Side-chain changes in a minibinder against the Clp protease proteolytic subunit

The starting design was an 81-residue minibinder that laid two helices across a largely helical surface of its target, the proteolytic subunit of a bacterial ATP-dependent Clp protease. All structures and binding effects described here were computed, not measured.

Target sequence: MYNPTVIDNNGKSERAYDIYSRLLKDRIIFVGTAIDETVANSIIAQLLYLEAEDPEKDIIMYINSPGGSVTDGMAIYDTMNYIKPDVQTVCVGQAASMGAFLLAAGAKGKRFALENSRIMIHQPLISGGLKGQATDISIHANELLKIKDRLAELLAKNTGKTKEQILRDTERDNYLSSEEAVNYGLIDSVFRR

Starting design: SFEGLTPAQREARALKAEMASAFIRALRRFAADPGRPAGKRRLVRAILAMLEQWDREDPEWFAASPEAQEALRLAREYLRR

The two are predicted to dock like this:
């Protein structure tokens, strides 16, 4: 992956950064991949760093993600709510599954998408299926249902929909344009020129 | 080779030292406030994972950085409790 070096010259000194480190100095975090443990640890550490640097200034999280691990996405979600600064969210490209969940988790009034973004919500799933004895499958299925219930509750809170409406609307993959996402309550406005 | 660090490599080390200092402050706050222990443990594990990644990527700097070593000590101490 190309990761350009950025020269920051203000007329007094010159400092060199990789692009993402430079953006982090401006309180910008990118969620640009599927969400797994490594990605979540990095995002959490960045959120904690930015809070410690300035607990009053907003953080901006750009999201271009197909989603991923629910457990890891929830850890990011909890961290966003734990820290003092507001976290703005901006969808660029796509926000699907846990990516859409994090998009909607941005500070109220500060959740955005670019005009041609694709946003998708659906219920949680287990990749690769379930294996084992009947008891083992039942244990995992019951845990998945608890996760589904909790995610629907939180998404209902963040969209202003009822939990029952969320459950109906996430039964299958539900794709939304940026404008549809505003009307649904997933974001607050669309960025346009 | 006796080549020194590039400017970008020096700035990367400087940023990690800043982040480690911030992690020390966060870890001390977590230790001083007993509330929400499960949630804080997850955050401390994230800090620890990043510190361990830095050690793998730049072990000479990591071993010599007072901030990184203190953050590591505090994170490990927290997770033992």
């Amino acid at each position: 992956m190309y990761n350009p070096t950025v020269i920051d010259n203000n007329g007094k000194s010159e400092r060199a950064y990789d692009i993402y480190s430079r953006l982090l100095k401006d309180r910008i975090i990118f969620v640009g991949t599927a969400i797994d443990e490594t990605v979540a640890n990095s995002i959490i550490a960045q959120l904690l760093y930015l809070e410690a640097e300035d607990p009053e200034k907003d953080i901006i999280m750009y999201i271009n993600s197909p989603g991923g691990s629910v457990t890891d996405g929830m850890a990011i979600y909890d961290t966003m709510n734990y820290i003092k600064p507001d976290v703005q969210t901006v969808c660029v490209g796509q926000a699907a599954s846990m990516g859409a969940f994090l998009l909607a988790a941005g500070a109220k009034g500060k959740r955005f998408a670019l005009e041609n973004s694709r946003i998708m919500i659906h219920q949680p799933l287990i990749s690769g299926g379930l294996k084992g004895q009947a008891t083992d499958i039942s244990i995992h299925a019951n845990e998945l249902l608890k996760i589904k219930d909790r995610l629907a509750e939180l998404l209902a809170k963040n969209t202003g929909k009822t939990k029952e409406q969320i459950l109906r609307d996430t039964e299958r993959d539900n794709y939304l344009s940026s404008e549809e996402a505003v009307n649904y309550g997933l974001i607050d406005s669309v960025f346009r020129r | 080779s006796f080549e020194g660090l590039t400017p970008a490599q020096r700035e990367a080390r400087a940023l990690k030292a800043e982040m480690a200092s911030a992690f020390i402050r966060a870890l001390r706050r977590f230790a001083a406030d007993p509330g929400r222990p499960a949630g804080k443990r997850r955050l401390v594990r994230a800090i620890l994972a990043m510190l361990e990644q830095w050690d793998r990527e730049d072990p000479e700097w990591f071993a010599a950085s007072p901030e990184a070593q203190e953050a590591l000590r505090l994170a490990r101490e927290y997770l033992r409790r």

At the centre of the interface, binder Met19, Ala22, Phe23, Leu43, Ala46 and Ile47 covered a mostly nonpolar patch that included target Leu24, Ile44, Ala45, Leu48 and Tyr49. Around it, binder Glu11, Glu18, Arg25, Arg29 and Arg42 formed salt bridges with target Arg15, Lys25, Glu53, Glu51 and Asp72, respectively. Each step changed the best binder so far, called the working design, and was judged against it.

1. Ala22Met with Arg42Tyr was predicted to be strongly deleterious. In the binder's first helix, Ala22 had rested against target Tyr49; in the second, Arg42 had paired with target Asp72 and hydrogen-bonded to target Asn41. The variant could not be placed reliably. Crowding by methionine, loss of the positive charge, or both may have been responsible.

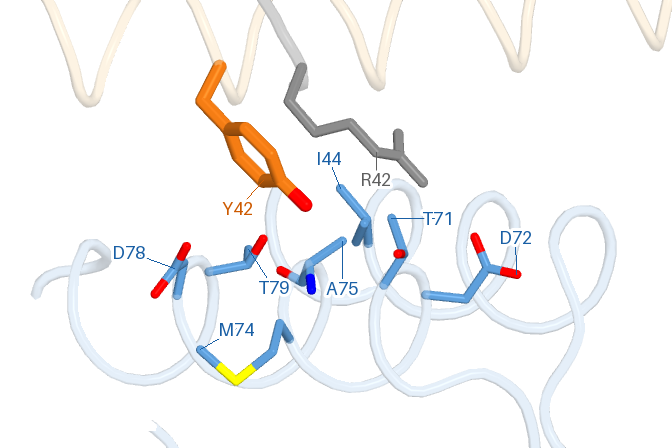
Arg42Tyr, with the old side chain in gray, the new one in orange, and target residues including Asp72 and Ala75 in blue. Each close-up shows one of several predicted models, with close polar atoms joined by dashes; only those that persist from model to model count as bonds in the text.

2. Leu15Trp and Glu18Ile together had a strongly deleterious predicted effect, leaving no dependable binding mode. Binder Leu15 had lain against target Ser21, where tryptophan may have been too bulky. Isoleucine could supply neither the glutamate's salt bridge to target Lys25 nor its hydrogen bond to target Tyr49.

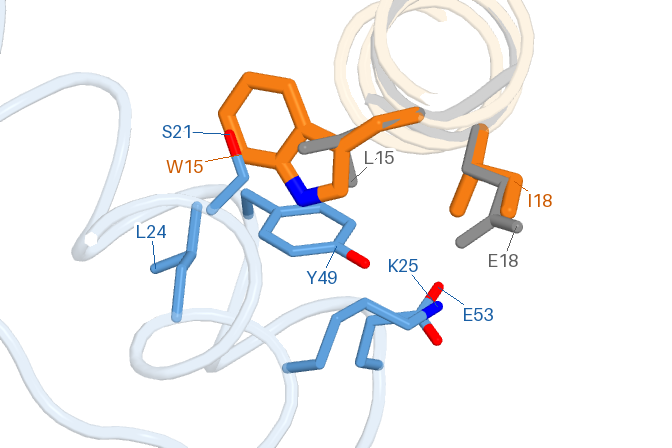
Leu15Trp and Glu18Ile, overlaid on the earlier pose beside target Ser21, Lys25 and Tyr49.

3. For Met19Trp with Arg25Phe, the prediction was severely deleterious, and the binder's position became uncertain. The flexible methionine had fitted against target Leu24 and Tyr49, a space that might not accept a rigid indole. Phenylalanine also removed the charge that had complemented target Glu53.

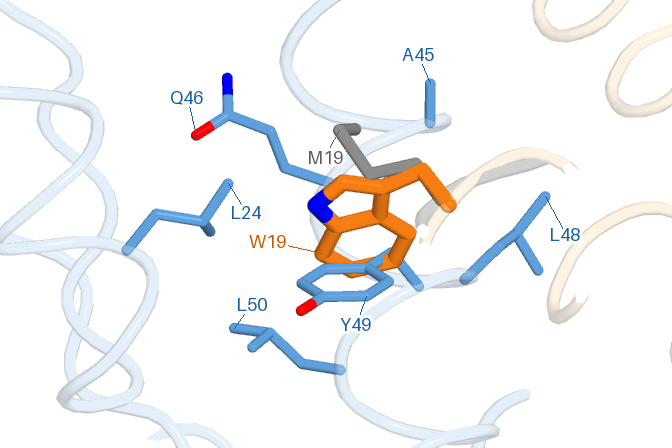
Met19Trp, overlaid on the earlier pose among target Leu24, Ala45 and Tyr49.

4. Combining Arg29Leu with Arg42Met was predicted to be highly deleterious. The arginines had paired with target Glu51 and Asp72, which neutral side chains could not do. Lost charge complementarity was a plausible cause, although no trustworthy complex emerged to confirm it.

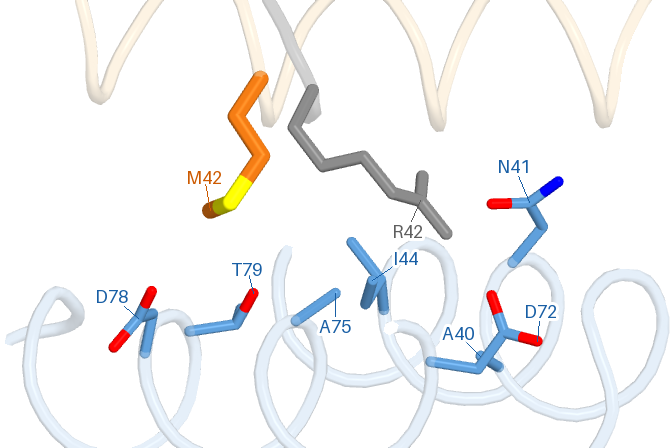
Arg42Met beside target Asn41, Asp72 and Ala75.

5. Pro7Trp with Met19Leu was computed to be strongly deleterious, with no well-defined placement. Binder Pro7 had only grazed target Ala16, whereas Met19 had belonged to the central patch. Branched leucine may have fitted target Leu24 and Tyr49 poorly, but its effect could not be separated from that of the tryptophan.

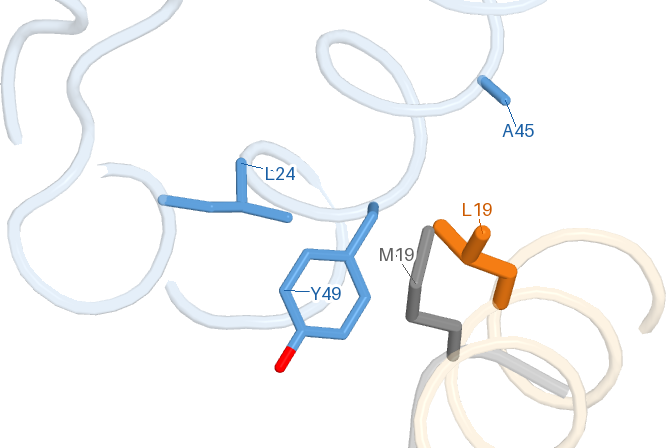
Met19Leu among target Leu24, Ala45 and Tyr49.

6. Ala12Arg and Ala26Thr were jointly predicted to be strongly beneficial. Neither alanine, both in the first helix, had made a consistent contact. Binder Arg12 now formed a salt bridge with target Asp18, Thr26 brushed target Leu48 and Ala52, and binder Phe23 gained contact with target Tyr49. The new charge pair offered an explanation, though neither change was tested alone. Both were carried into the working design.

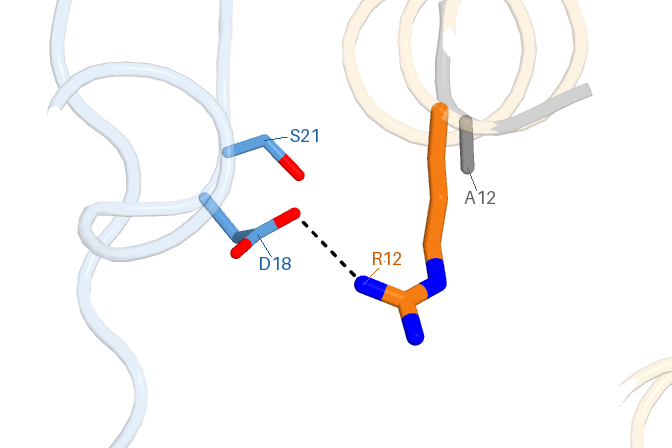
Ala12Arg beside target Asp18 and Ser21.

7. The predicted effect of Leu15Phe with Ile47Arg was severely deleterious, and the bound arrangement was unresolved. Binder Ile47 had met target Leu48, so arginine probably brought a charge into nonpolar surroundings. Phenylalanine, like tryptophan before it, may also have been too large beside target Ser21.

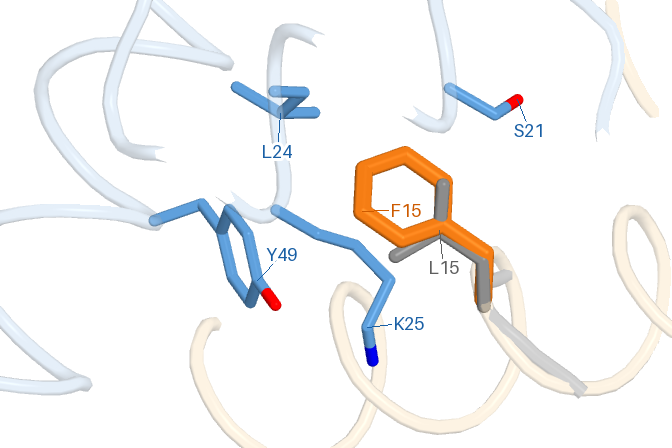
Leu15Phe, overlaid on the earlier pose near target Ser21, Leu24 and Lys25.

8. Ala22Ser with Phe23Tyr was predicted to be deleterious. Both positions kept their contacts, and the new hydroxyls added hydrogen bonds, from serine to target Glu53 and from tyrosine to the backbone of target Ala45. The contacts alone therefore did not explain the decline. Possibly these bonds failed to repay the cost of withdrawing polar groups from water.

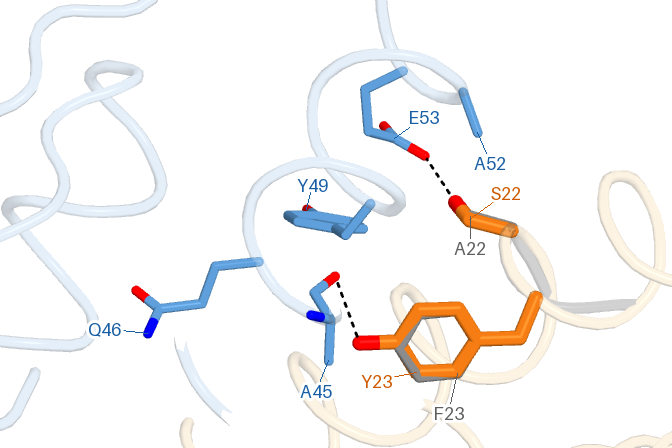
Phe23Tyr and Ala22Ser with target Ala45, Tyr49 and Glu53.

9. Phe23Gln and Leu43Ala made a pair predicted to be highly deleterious. The phenyl ring had covered target Ala45 and Tyr49, while the leucine had nestled among target Leu48, Thr79 and Tyr82. No reliable complex was obtained, plausibly because both binder helices had lost hydrophobic surface.

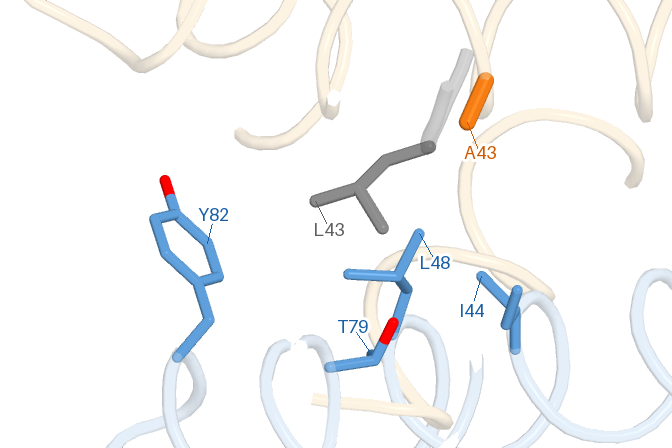
Leu43Ala, overlaid on the earlier pose among target Leu48, Thr79 and Tyr82.

10. Arg29Asn with Lys40Gly had a deleterious predicted effect. The salt bridge to target Glu51 disappeared, as did the lysine's glancing contact with target Tyr82. A new hydrogen bond from binder Arg36 to that tyrosine apparently did not compensate. Glycine may also have loosened the second helix.

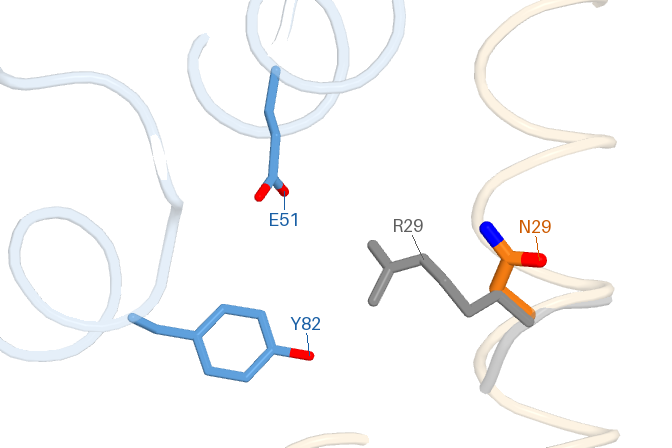
Arg29Asn with target Glu51 and Tyr82.

11. Glu11Gln with Phe23Val was predicted to be strongly deleterious, and the binder found no convincing position. In the working design, Glu11 had paired with target Arg15 and leaned on target Ala16 and Tyr17. Glutamine removed that charge, while valine was probably too short to replace the ring against target Ala45 and Tyr49.

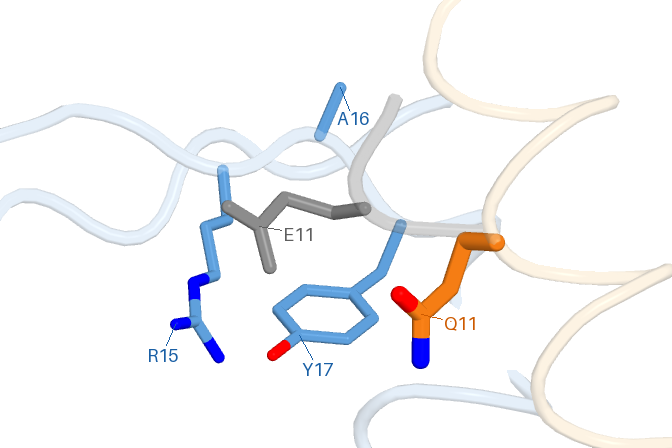
Glu11Gln beside target Arg15, Ala16 and Tyr17.

12. Calculation rated Phe23Gly with Leu43His severely deleterious and gave no credible bound structure. Glycine removed the central ring altogether, and histidine put a polar group where leucine had met target Leu48, Thr79 and Tyr82. As in step 9, a weakened hydrophobic centre was the likely cause.

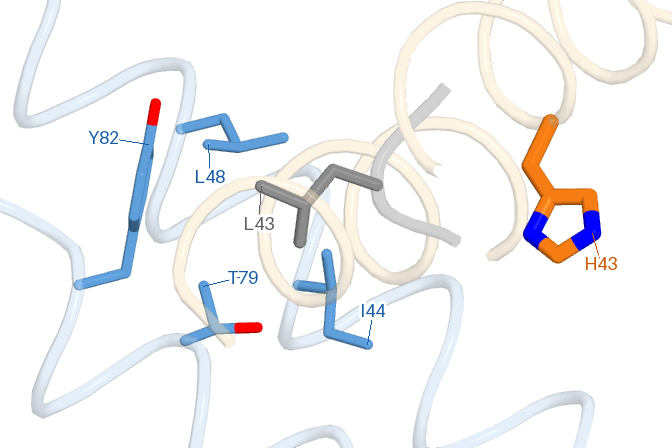
Leu43His, overlaid on the earlier pose near target Ile44, Leu48, Thr79 and Tyr82.

13. Glu11Arg with Gly39Leu was predicted to be beneficial. In the second helix, leucine reached target Tyr82 where glycine had made no lasting contact, and binder Arg42 regained the salt bridge to target Asp72 seen at the start. Binder Arg11 lay against target Arg15 and Tyr17, exchanging a salt bridge for neighbouring like charges. The added packing may have outweighed that repulsion, but the contributions were not separated. Both changes entered the working design.

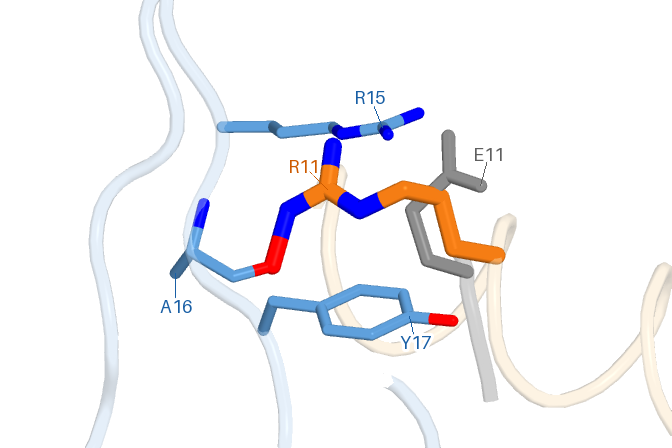
Glu11Arg beside target Arg15, Ala16 and Tyr17.

14. Together, Glu18Ile and Ala22Leu were predicted to be highly deleterious, leaving the binding mode in doubt. Isoleucine again removed the partner of target Lys25. Leucine, like methionine in step 1, may have overfilled the space against target Tyr49.

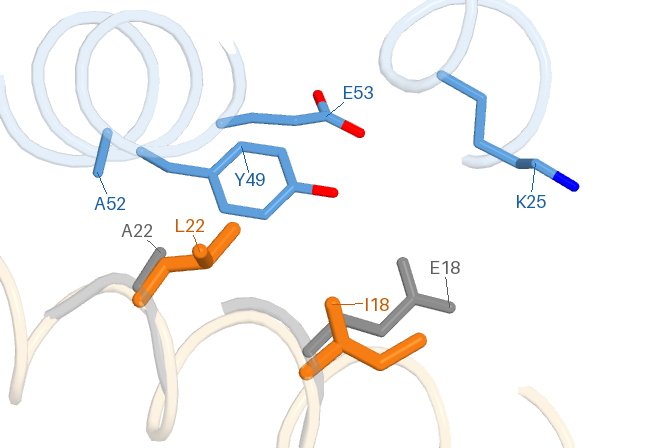
Ala22Leu and Glu18Ile with target Lys25, Tyr49 and Glu53.

15. Phe23Val with Arg36Leu was computed to be strongly deleterious. Leucine, in the binder's loop, settled against target Tyr82, and binder Arg12 gained a salt bridge to target Glu14. Valine, however, kept no hold on target Ala45 or Tyr49, suggesting that peripheral gains could not replace the central ring.

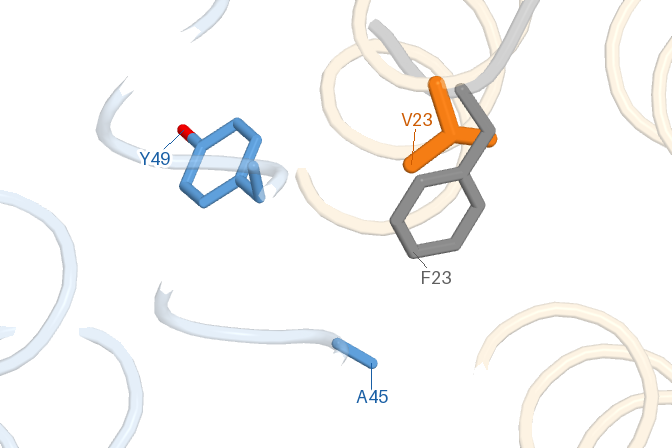
Phe23Val with target Ala45 and Tyr49.

16. For Met19Phe with Ala46Ile, the predicted effect was strongly deleterious. Phenylalanine kept the methionine's partners and added target Ala45 and Gln46, while isoleucine stayed against target Asn41 and Ile44. Yet the binder shifted: its Lys40 came to rest on target Tyr82, but its Leu15 left target Ser21 and its Phe23 left target Tyr49. The larger side chains may have levered their neighbours away.

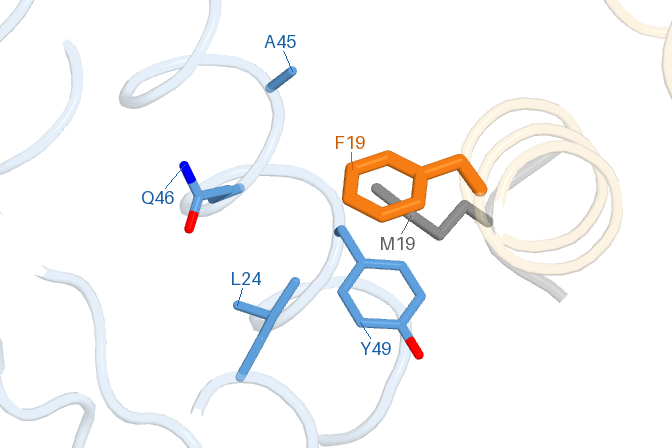
Met19Phe among target Leu24, Ala45, Gln46 and Tyr49.

The best design overall was that of step 13, carrying Glu11Arg, Ala12Arg, Ala26Thr and Gly39Leu. Its interface was modelled with confidence, and its predicted binding ranked far above that of the starting design.

Final design: SFEGLTPAQRRRRALKAEMASAFIRTLRRFAADPGRPALKRRLVRAILAMLEQWDREDPEWFAASPEAQEALRLAREYLRR

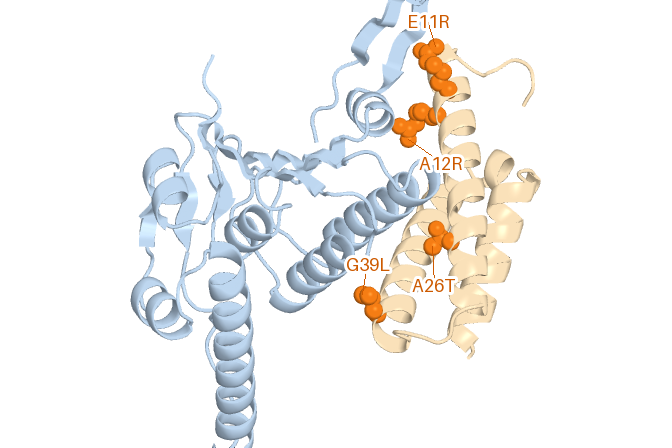
The final complex, with the target in pale blue, the binder in pale orange, and side chains that differ from the start as orange spheres.

The predictions favored a closely fitted nonpolar centre: binder Met19 and Phe23 around target Tyr49, binder Leu43 and Ile47 over target Leu48, leucine at binder position 15, and small alanines at positions 22 and 46. At the rim, they favored binder Arg12, Arg25, Arg29 and Arg42 facing target carboxylates, binder Glu18 facing target Lys25, and binder Leu39 against target Tyr82. Binder position 11 did not need to be acidic. Because changes always came in pairs, these individual preferences remained inferences. The predictions argued against shrinking the central hydrophobic side chains, adding bulk or polarity where the fit was already close, and neutralizing the arginines that faced the target's acids.